Tuning a minibinder against an archaeal PRC-barrel protein

The target is a PRC-barrel domain-containing protein from Archaea: MRAELTSLFGLNIYTNNGVYVGKLQDLVIDVEEQKVTGLAVSDINRELFDISSRGIIIPYRWVITAADIIIIRDVIQRYKKRKED

The starting binder is: SRLEELLILALVYHGVLEHKAAQGKINPRQIETIASLLERIIRTLERAIRNGDERLAREALRIAREVRKHTEKYYASFPEDAQKAANRMFRVAQ

Predicted complex (target, then binder):
């Protein structure tokens, strides 16, 4: 199982609208459930993310496919547009 | 559905090409025809899915073959992400 997960490290992440998100750096795992719960993303697209940190964690439930590139649901724009919330 | 999957993959391929061209990793003149065809297949798929129109679905598949033909001209020079996006789209379109 871990060998299969490590094949994802370093892959680029795009939304299902083709917008670059960043590069997969690590996975967040729920140890008790033995399930991946998040993606730790580096090299993030600052046009997409209105935050100062170098990286983000996105929920695994956003992933549509994770093969030779990672495609996630286009839900990120809500964070970018809600800066007054 | 296969049409919805193809739409997602066409959008991703188009976006990867535009992103890599903006980074200077692809010559935008080389992808001009591919991008135009992708815009057309995306519009056609959206209409096919919205209306349940099999004629438009068949047209989208014909356009996918043209996208593949033009992609093959430059494929070897494309950055890895563009190659991967193209491969996934064409696998669904066959």
């Amino acid at each position: 199982m871990r060998a299969e997960l490590t094949s994802l490290f370093g892959l680029n992440i795009y939304t299902n609208n083709g917008v670059y998100v960043g590069k997969l750096q690590d996975l967040v795992i729920d140890v008790e459930e033995q399930k991946v719960t998040g993606l730790a993303v580096s090299d993030i697209n600052r046009e997409l993310f209105d935050i100062s940190s170098r990286g983000i964690i996105i929920p695994y439930r956003w992933v549509i496919t994770a093969a030779d590139i990672i495609i996630i649901r286009d839900v990120i724009q809500r964070y970018k547009k809600r800066k007054e919330d | 559905s296969r049409l919805e999957e193809l739409l997602i993959l066409a959008l991703v391929y188009h976006g990867v090409l535009e992103h890599k061209a903006a980074q200077g990793k692809i010559n935008p003149r080389q992808i001009e025809t591919i991008a135009s065809l992708l815009e057309r297949i995306i519009r056609t798929l959206e209409r096919a899915i919205r209306n349940g129109d099999e004629r438009l679905a068949r047209e989208a598949l014909r356009i996918a073959r043209e996208v593949r033909k033009h992609t093959e001209k430059y494929y070897a020079s494309f950055p890895e992400d563009a190659q991967k996006a193209a491969n996934r789209m064409f696998r669904v379109a066959q």

All structures and binding outcomes here are computed predictions, and none has been measured in an experiment.

Round 1 makes two edits in the binder's fourth helix, Asp81Glu and Lys84Arg. The starting design has no reliable placement on the target, so the old contacts are unknown. After these edits, is the binder predicted to bind more or less avidly?

Result: Far more avidly, it seems, and this variant becomes the parent, the design on which further edits are made. Glu81 hydrogen-bonds to and rests against the target's Asn12 and Tyr14, while Arg84 lies against target Asp68 and bonds to its backbone. Both edits keep the charge and lengthen the side chain, so reach probably matters, though this round cannot divide the credit.

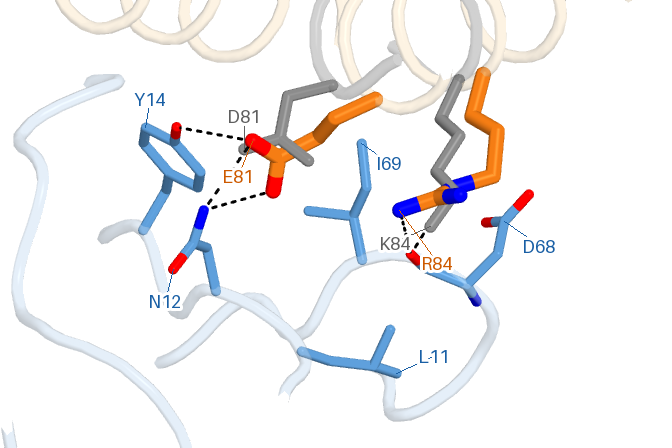
Asp81Glu and Lys84Arg near target Asn12, Tyr14, Asp68 and Ile69, with old side chains in gray, new ones in orange and target residues in blue. In every panel, a dashed line is a polar contact in that particular model; the description keeps to bonds found in a majority of the models.

Round 2 moves to the binder's first helix, where Lys20 just grazes target Asn12. If the binder carried Lys20Phe, would its predicted binding get stronger?

Result: No, it would weaken sharply, and the parent stays. The variant cannot be placed with confidence, perhaps because a bulky, nonpolar ring fits poorly at this polar edge of the interface.

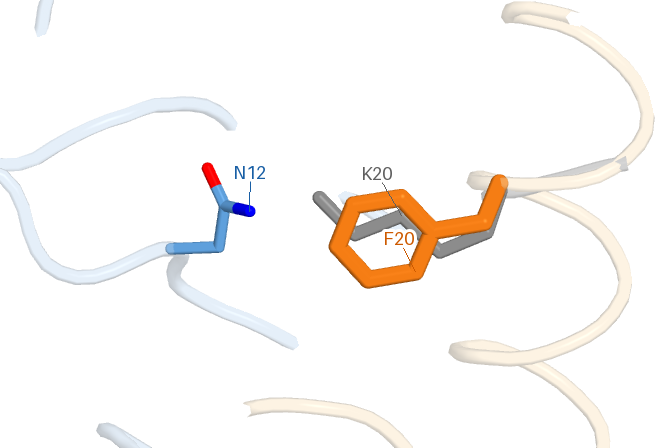
Lys20Phe beside target Asn12.

Round 3 tries Arg84Asn, replacing the binder arginine that leans on target Asp68 and bonds to its backbone. In modelled binding, is this an improvement or a regression?

Result: A large regression, so Arg84 is kept. No dependable complex emerges. Asparagine can donate hydrogen bonds, but it probably cannot reproduce the one that arginine's long side chain makes to the backbone.

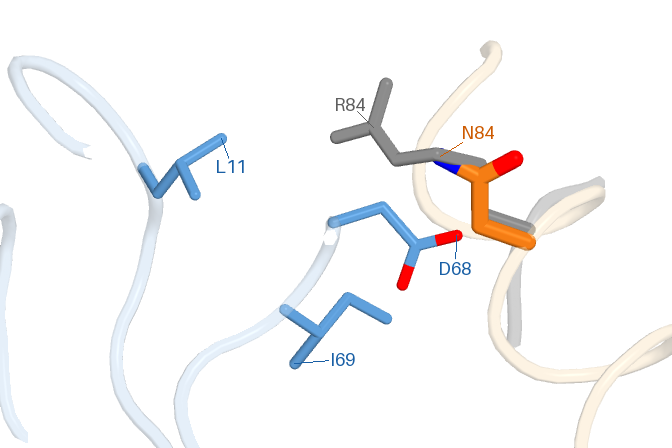
Arg84Asn with target Leu11, Asp68 and Ile69.

Round 4 makes the edit Lys20Asn, at the binder lysine that brushes target Asn12. Is this predicted to be a gain-of-affinity substitution?

Result: Yes, computed affinity improves greatly, and Asn20 joins the parent. It only skims target Tyr14, while the binder's Glu81 loses its contact with target Ile69 and its Arg88 loses a hydrogen bond to that residue's backbone. These contacts do not explain the gain, though a small, neutral, polar residue may be easier to accommodate here.

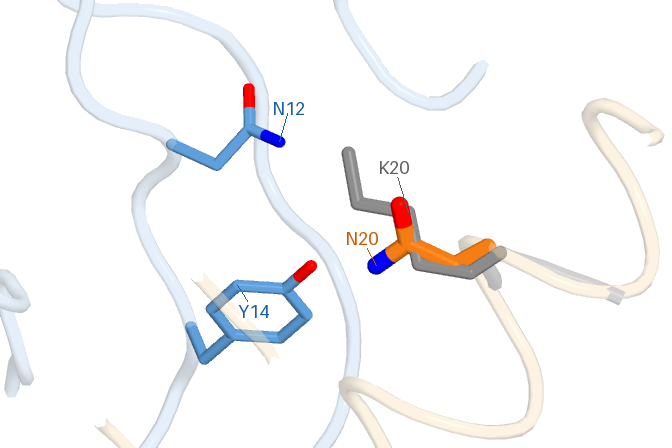
Lys20Asn near target Asn12 and Tyr14.

Round 5 concerns His19, in the binder's first helix, which rests against the target's Tyr14 and Tyr20. After His19Phe, should we expect more or less avid binding?

Result: Far less avid, by the prediction, and His19 stays. The variant finds no convincing position on the target. Phenylalanine keeps a flat ring but lacks histidine's nitrogens, which suggests that aromatic character alone is not enough.

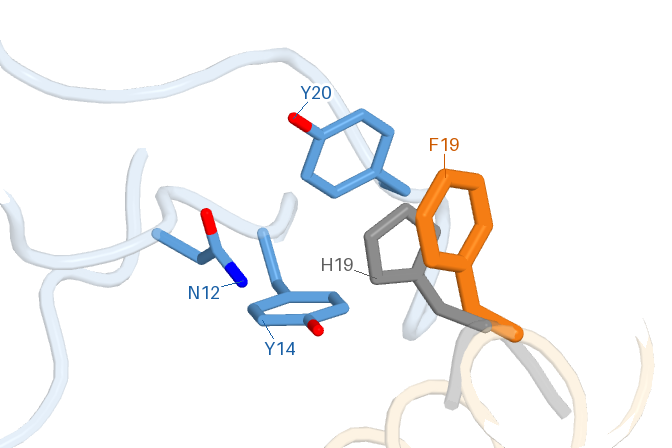
His19Phe laid onto the parent's pose, with target Asn12, Tyr14 and Tyr20.

Round 6 pairs Ile8Pro with Arg84Ser. The binder's Ile8, in the first helix, sits against target Asn16 and Ile71, and its Arg84 now touches target Ile69 as well as bonding to the Asp68 backbone. With both edits, would modelled binding get stronger?

Result: No, it would weaken, and neither edit is kept. Pro8 leaves Ile71 and hardly reaches Asn16, which the binder's Val12 now contacts. Ser84 hydrogen-bonds to Asp68 but loses arginine's packing. Proline also tends to disturb helices, so either edit could be responsible.

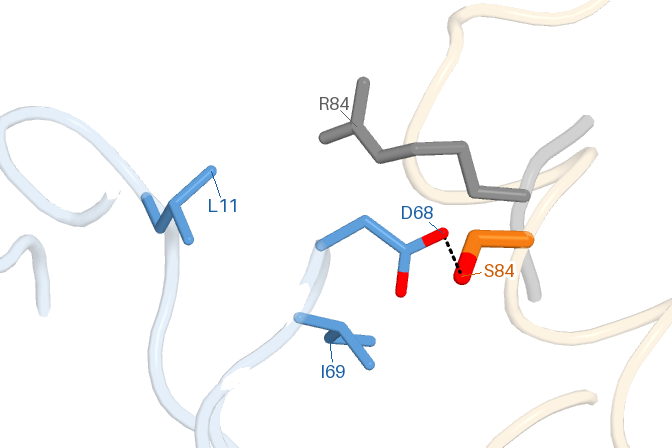
Arg84Ser with target Leu11, Asp68 and Ile69.

Round 7 tries His19Trp, enlarging the binder ring that meets target Tyr14 and Tyr20. In predicted binding, is this an improvement or a regression over the parent?

Result: A large regression, and the edit is dropped. The binding arrangement becomes uncertain, possibly because the double ring is too large for a space that suits histidine.

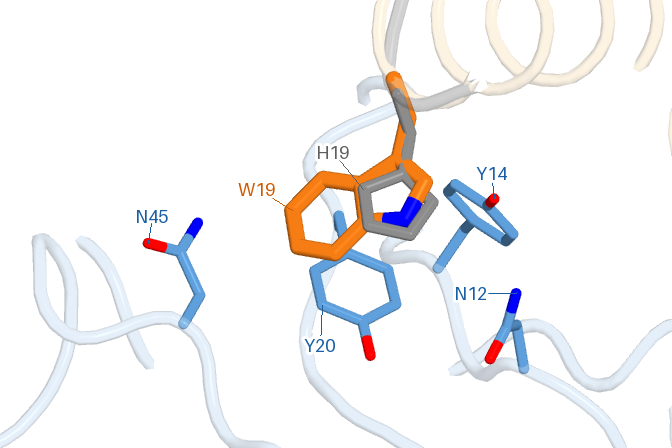
His19Trp laid onto the parent's pose, with target Asn12, Tyr14, Tyr20 and Asn45.

Round 8 applies Glu81Asp, restoring the starting residue where the binder's glutamate touches and hydrogen-bonds to target Asn12 and Tyr14. Does this edit raise computed affinity?

Result: No, it lowers it greatly, so Glu81 remains. Asp81 keeps the bond to Asn12 but loses the bond to Tyr14 and the close fit against both. Since the charge is unchanged, glutamate's extra methylene probably supplies the reach needed to engage both residues.

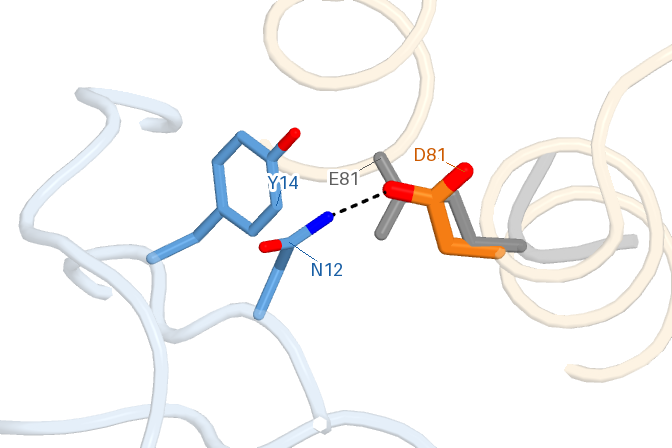
Glu81Asp facing target Asn12 and Tyr14.

Round 9 combines Leu9Tyr and Arg84Met. Leu9, in the binder's first helix, lightly touches target Ile71, while Arg84 engages target Asp68 and Ile69. After these edits, is the binder expected to bind more or less avidly?

Result: Less avidly, it seems, and the parent is unchanged. Tyr9 settles against Ile71, and the binder's Glu81 regains contact with Ile69. Met84 still lies against Asp68 but cannot donate a hydrogen bond to its backbone. That loss may outweigh the added packing, although the effects of the two edits cannot be separated.

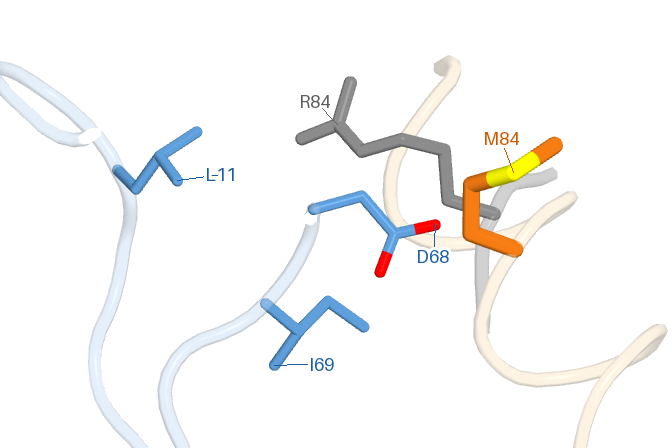
Arg84Met with target Leu11, Asp68 and Ile69.

Round 10 visits the binder's second helix, where Ala35 has no lasting contact with the target. If the binder carried Ala35Val, would predicted binding get stronger?

Result: No, it would stay about the same, and the parent keeps alanine. Valine makes no consistent contact either, so its extra bulk probably goes unfelt at the interface.

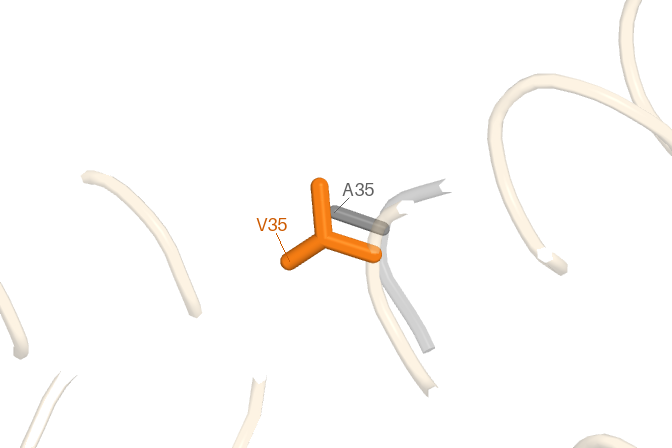
Ala35Val, with no target residue close enough to be drawn.

Round 11 tries Arg88Lys in the binder's fourth helix, where the arginine forms a salt bridge with target Asp68. In modelled binding, is this variant an improvement or a regression?

Result: A regression, so Arg88 stays. Lys88 forms the salt bridge too, and the contacts alone do not account for the difference. Arginine's broad, flat guanidinium group may pair with the carboxylate better than lysine's amine does.

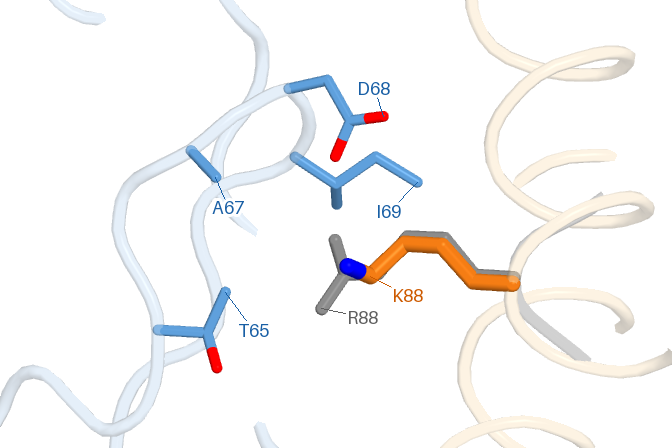
Arg88Lys near target Thr65, Ala67, Asp68 and Ile69.

Round 12 makes the edit Glu81Ala, at the binder residue that bonds to target Asn12 and Tyr14. Is a gain of affinity predicted?

Result: No, predicted affinity falls steeply, and the edit is discarded. The binder no longer docks reliably. A methyl group can make neither of glutamate's hydrogen bonds, which supports reading Glu81 as an anchor.

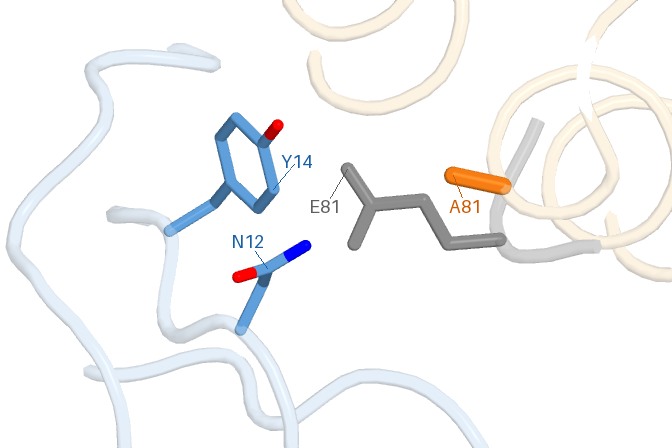
Glu81Ala facing target Asn12 and Tyr14.

Round 13 turns to the binder's Leu11, in the first helix, which lies against Asn17 in a target loop. After Leu11His, does the modelled binder bind more or less avidly?

Result: More avidly, it seems, and His11 is carried forward in the new parent. It keeps the contact with Asn17 and adds a hydrogen bond to that residue's backbone. Loops often leave backbone groups free to bond, and satisfying one, which leucine's side chain cannot do, is the likely benefit.

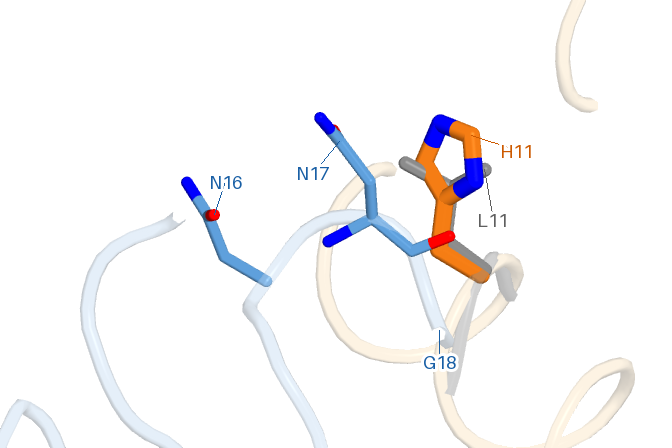
Leu11His beside target Asn16, Asn17 and Gly18.

Round 14 tries Glu81Leu, placing a hydrophobic side chain where the binder's glutamate both touches and bonds to target Asn12 and Tyr14. Would computed binding get stronger?

Result: No, it would weaken greatly, and Glu81 is retained. Leu81 contacts target Asn12 and Ile69 but makes neither hydrogen bond. The binder's His19 trades its packing against Tyr14 for a hydrogen bond, and its Arg88 gains bonds to target Thr65 and the Ile69 backbone. These additions apparently cannot replace glutamate's hold on Asn12 and Tyr14.

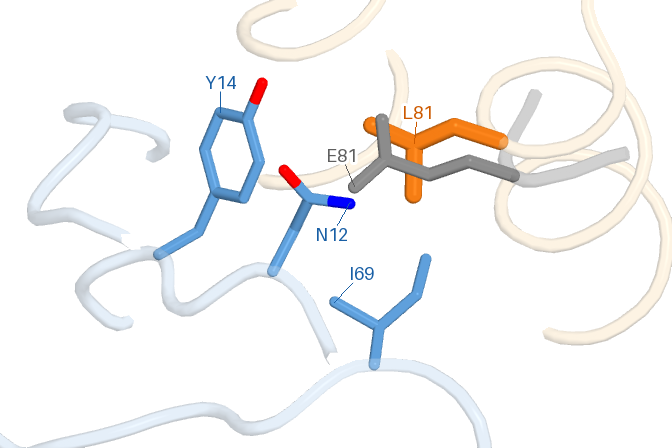
Glu81Leu with target Asn12, Tyr14 and Ile69.

Round 15 applies His19Ile, putting a branched side chain in place of the binder ring that rests on target Tyr14 and Tyr20. In predicted binding, is this an improvement or a regression?

Result: A large regression, and the parent stands. Ile19 keeps the contact with Tyr20 but loses Tyr14. Together with the phenylalanine and tryptophan variants, this suggests that the site prefers a compact, polar ring able to meet both tyrosines.

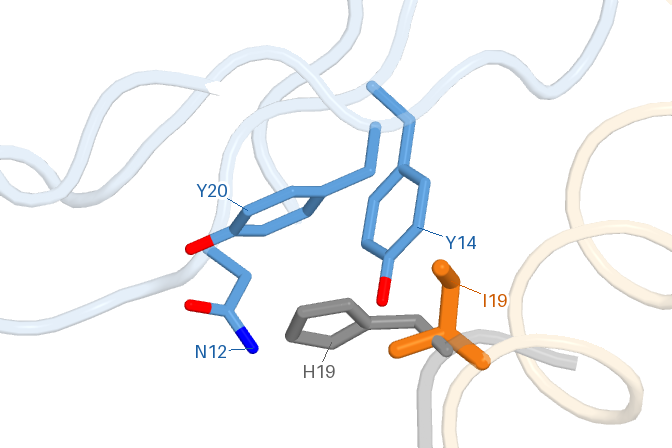
His19Ile with target Asn12, Tyr14 and Tyr20.

Round 16 tries His11Phe, where the binder's histidine touches target Asn17 and bonds to its backbone. Is this expected to be a gain-of-affinity substitution?

Result: No, modelled affinity drops sharply, so His11 stays. Phe11 still sits against Asn17 but without the hydrogen bond, and the binder's Arg84 loses contact with target Ile69. The missing bond is a likely cause, and the larger ring may also shift how the binder sits.

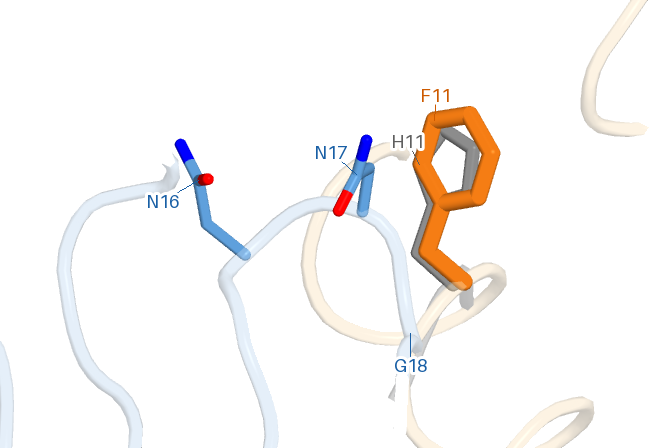
His11Phe beside target Asn16, Asn17 and Gly18.

Round 17 makes the edit Arg84Glu, at the binder residue that bonds to the backbone of target Asp68 and rests against both it and Ile69. Is the binder now predicted to bind more or less avidly?

Result: Less avidly, it seems, and Arg84 is kept. Glu84 still touches Asp68 but brings a negative charge close to it, and the binder's Arg88 loses its salt bridge there. Repulsion and the lost backbone bond probably both contribute, though the contacts do not explain why neutral asparagine costs more in round 3.

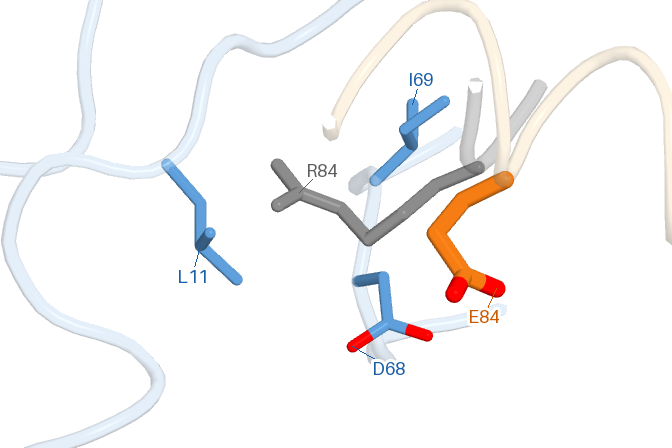
Arg84Glu with target Leu11, Asp68 and Ile69.

Round 18 pairs Ile8Asn and Val16Ala in the binder's first helix. Ile8 lies against target Asn16 and Ile71, and Val16 against target Tyr14. If the binder carried both edits, would predicted binding get stronger?

Result: No, it would weaken, and neither is adopted. Asn8 touches and hydrogen-bonds to target Asn16 but loses Ile71. The binder's Ala16 scarcely reaches Tyr14, although its Val12 now makes contact there. Reduced hydrophobic packing is a plausible cause, and it could stem from either edit.

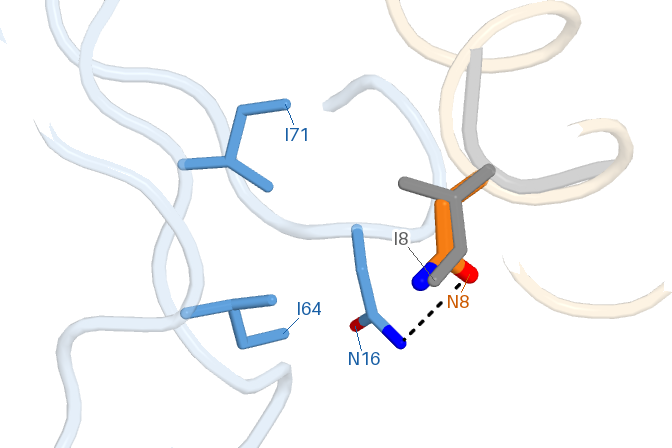
Ile8Asn near target Asn16, Ile64 and Ile71.

The best design overall carries Leu11His, Lys20Asn, Asp81Glu and Lys84Arg. It has a confidently modelled interface and is predicted to bind far better than the start. Its sequence is: SRLEELLILAHVYHGVLEHNAAQGKINPRQIETIASLLERIIRTLERAIRNGDERLAREALRIAREVRKHTEKYYASFPEEAQRAANRMFRVAQ

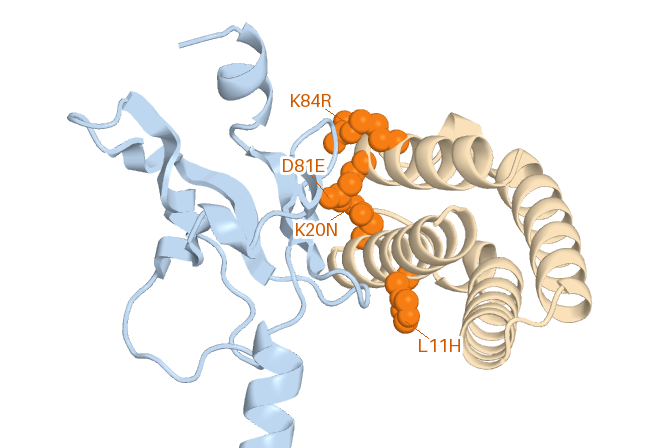
The whole final complex, with the target in pale blue, the binder in pale orange and the side chains that differ from the start as orange spheres.

The predictions favor a binder that meets this target with its first and fourth helices. On the fourth, they favor long, charged side chains: glutamate at 81 to bond to target Asn12 and Tyr14, arginine at 84 to reach the backbone of target Asp68, and arginine at 88 to pair with that aspartate's charge. On the first, they favor histidine at 11 to bond to the backbone of target Asn17, histidine at 19 against target Tyr14 and Tyr20, and a small, polar asparagine at 20. The binder's Ile8 and Val12 cover target Ile71, and its Val16 meets target Tyr14. Nonpolar side chains appear to suit these three positions, though none is tested alone.

The predictions disfavor large hydrophobic rings at binder positions 11, 19 and 20, a shorter or nonpolar residue at 81, and every replacement tried for Arg84, including a negative charge beside target Asp68. Even the conservative edits Glu81Asp and Arg88Lys reduce computed binding, so a side chain's length and hydrogen-bonding geometry need to be matched along with its charge.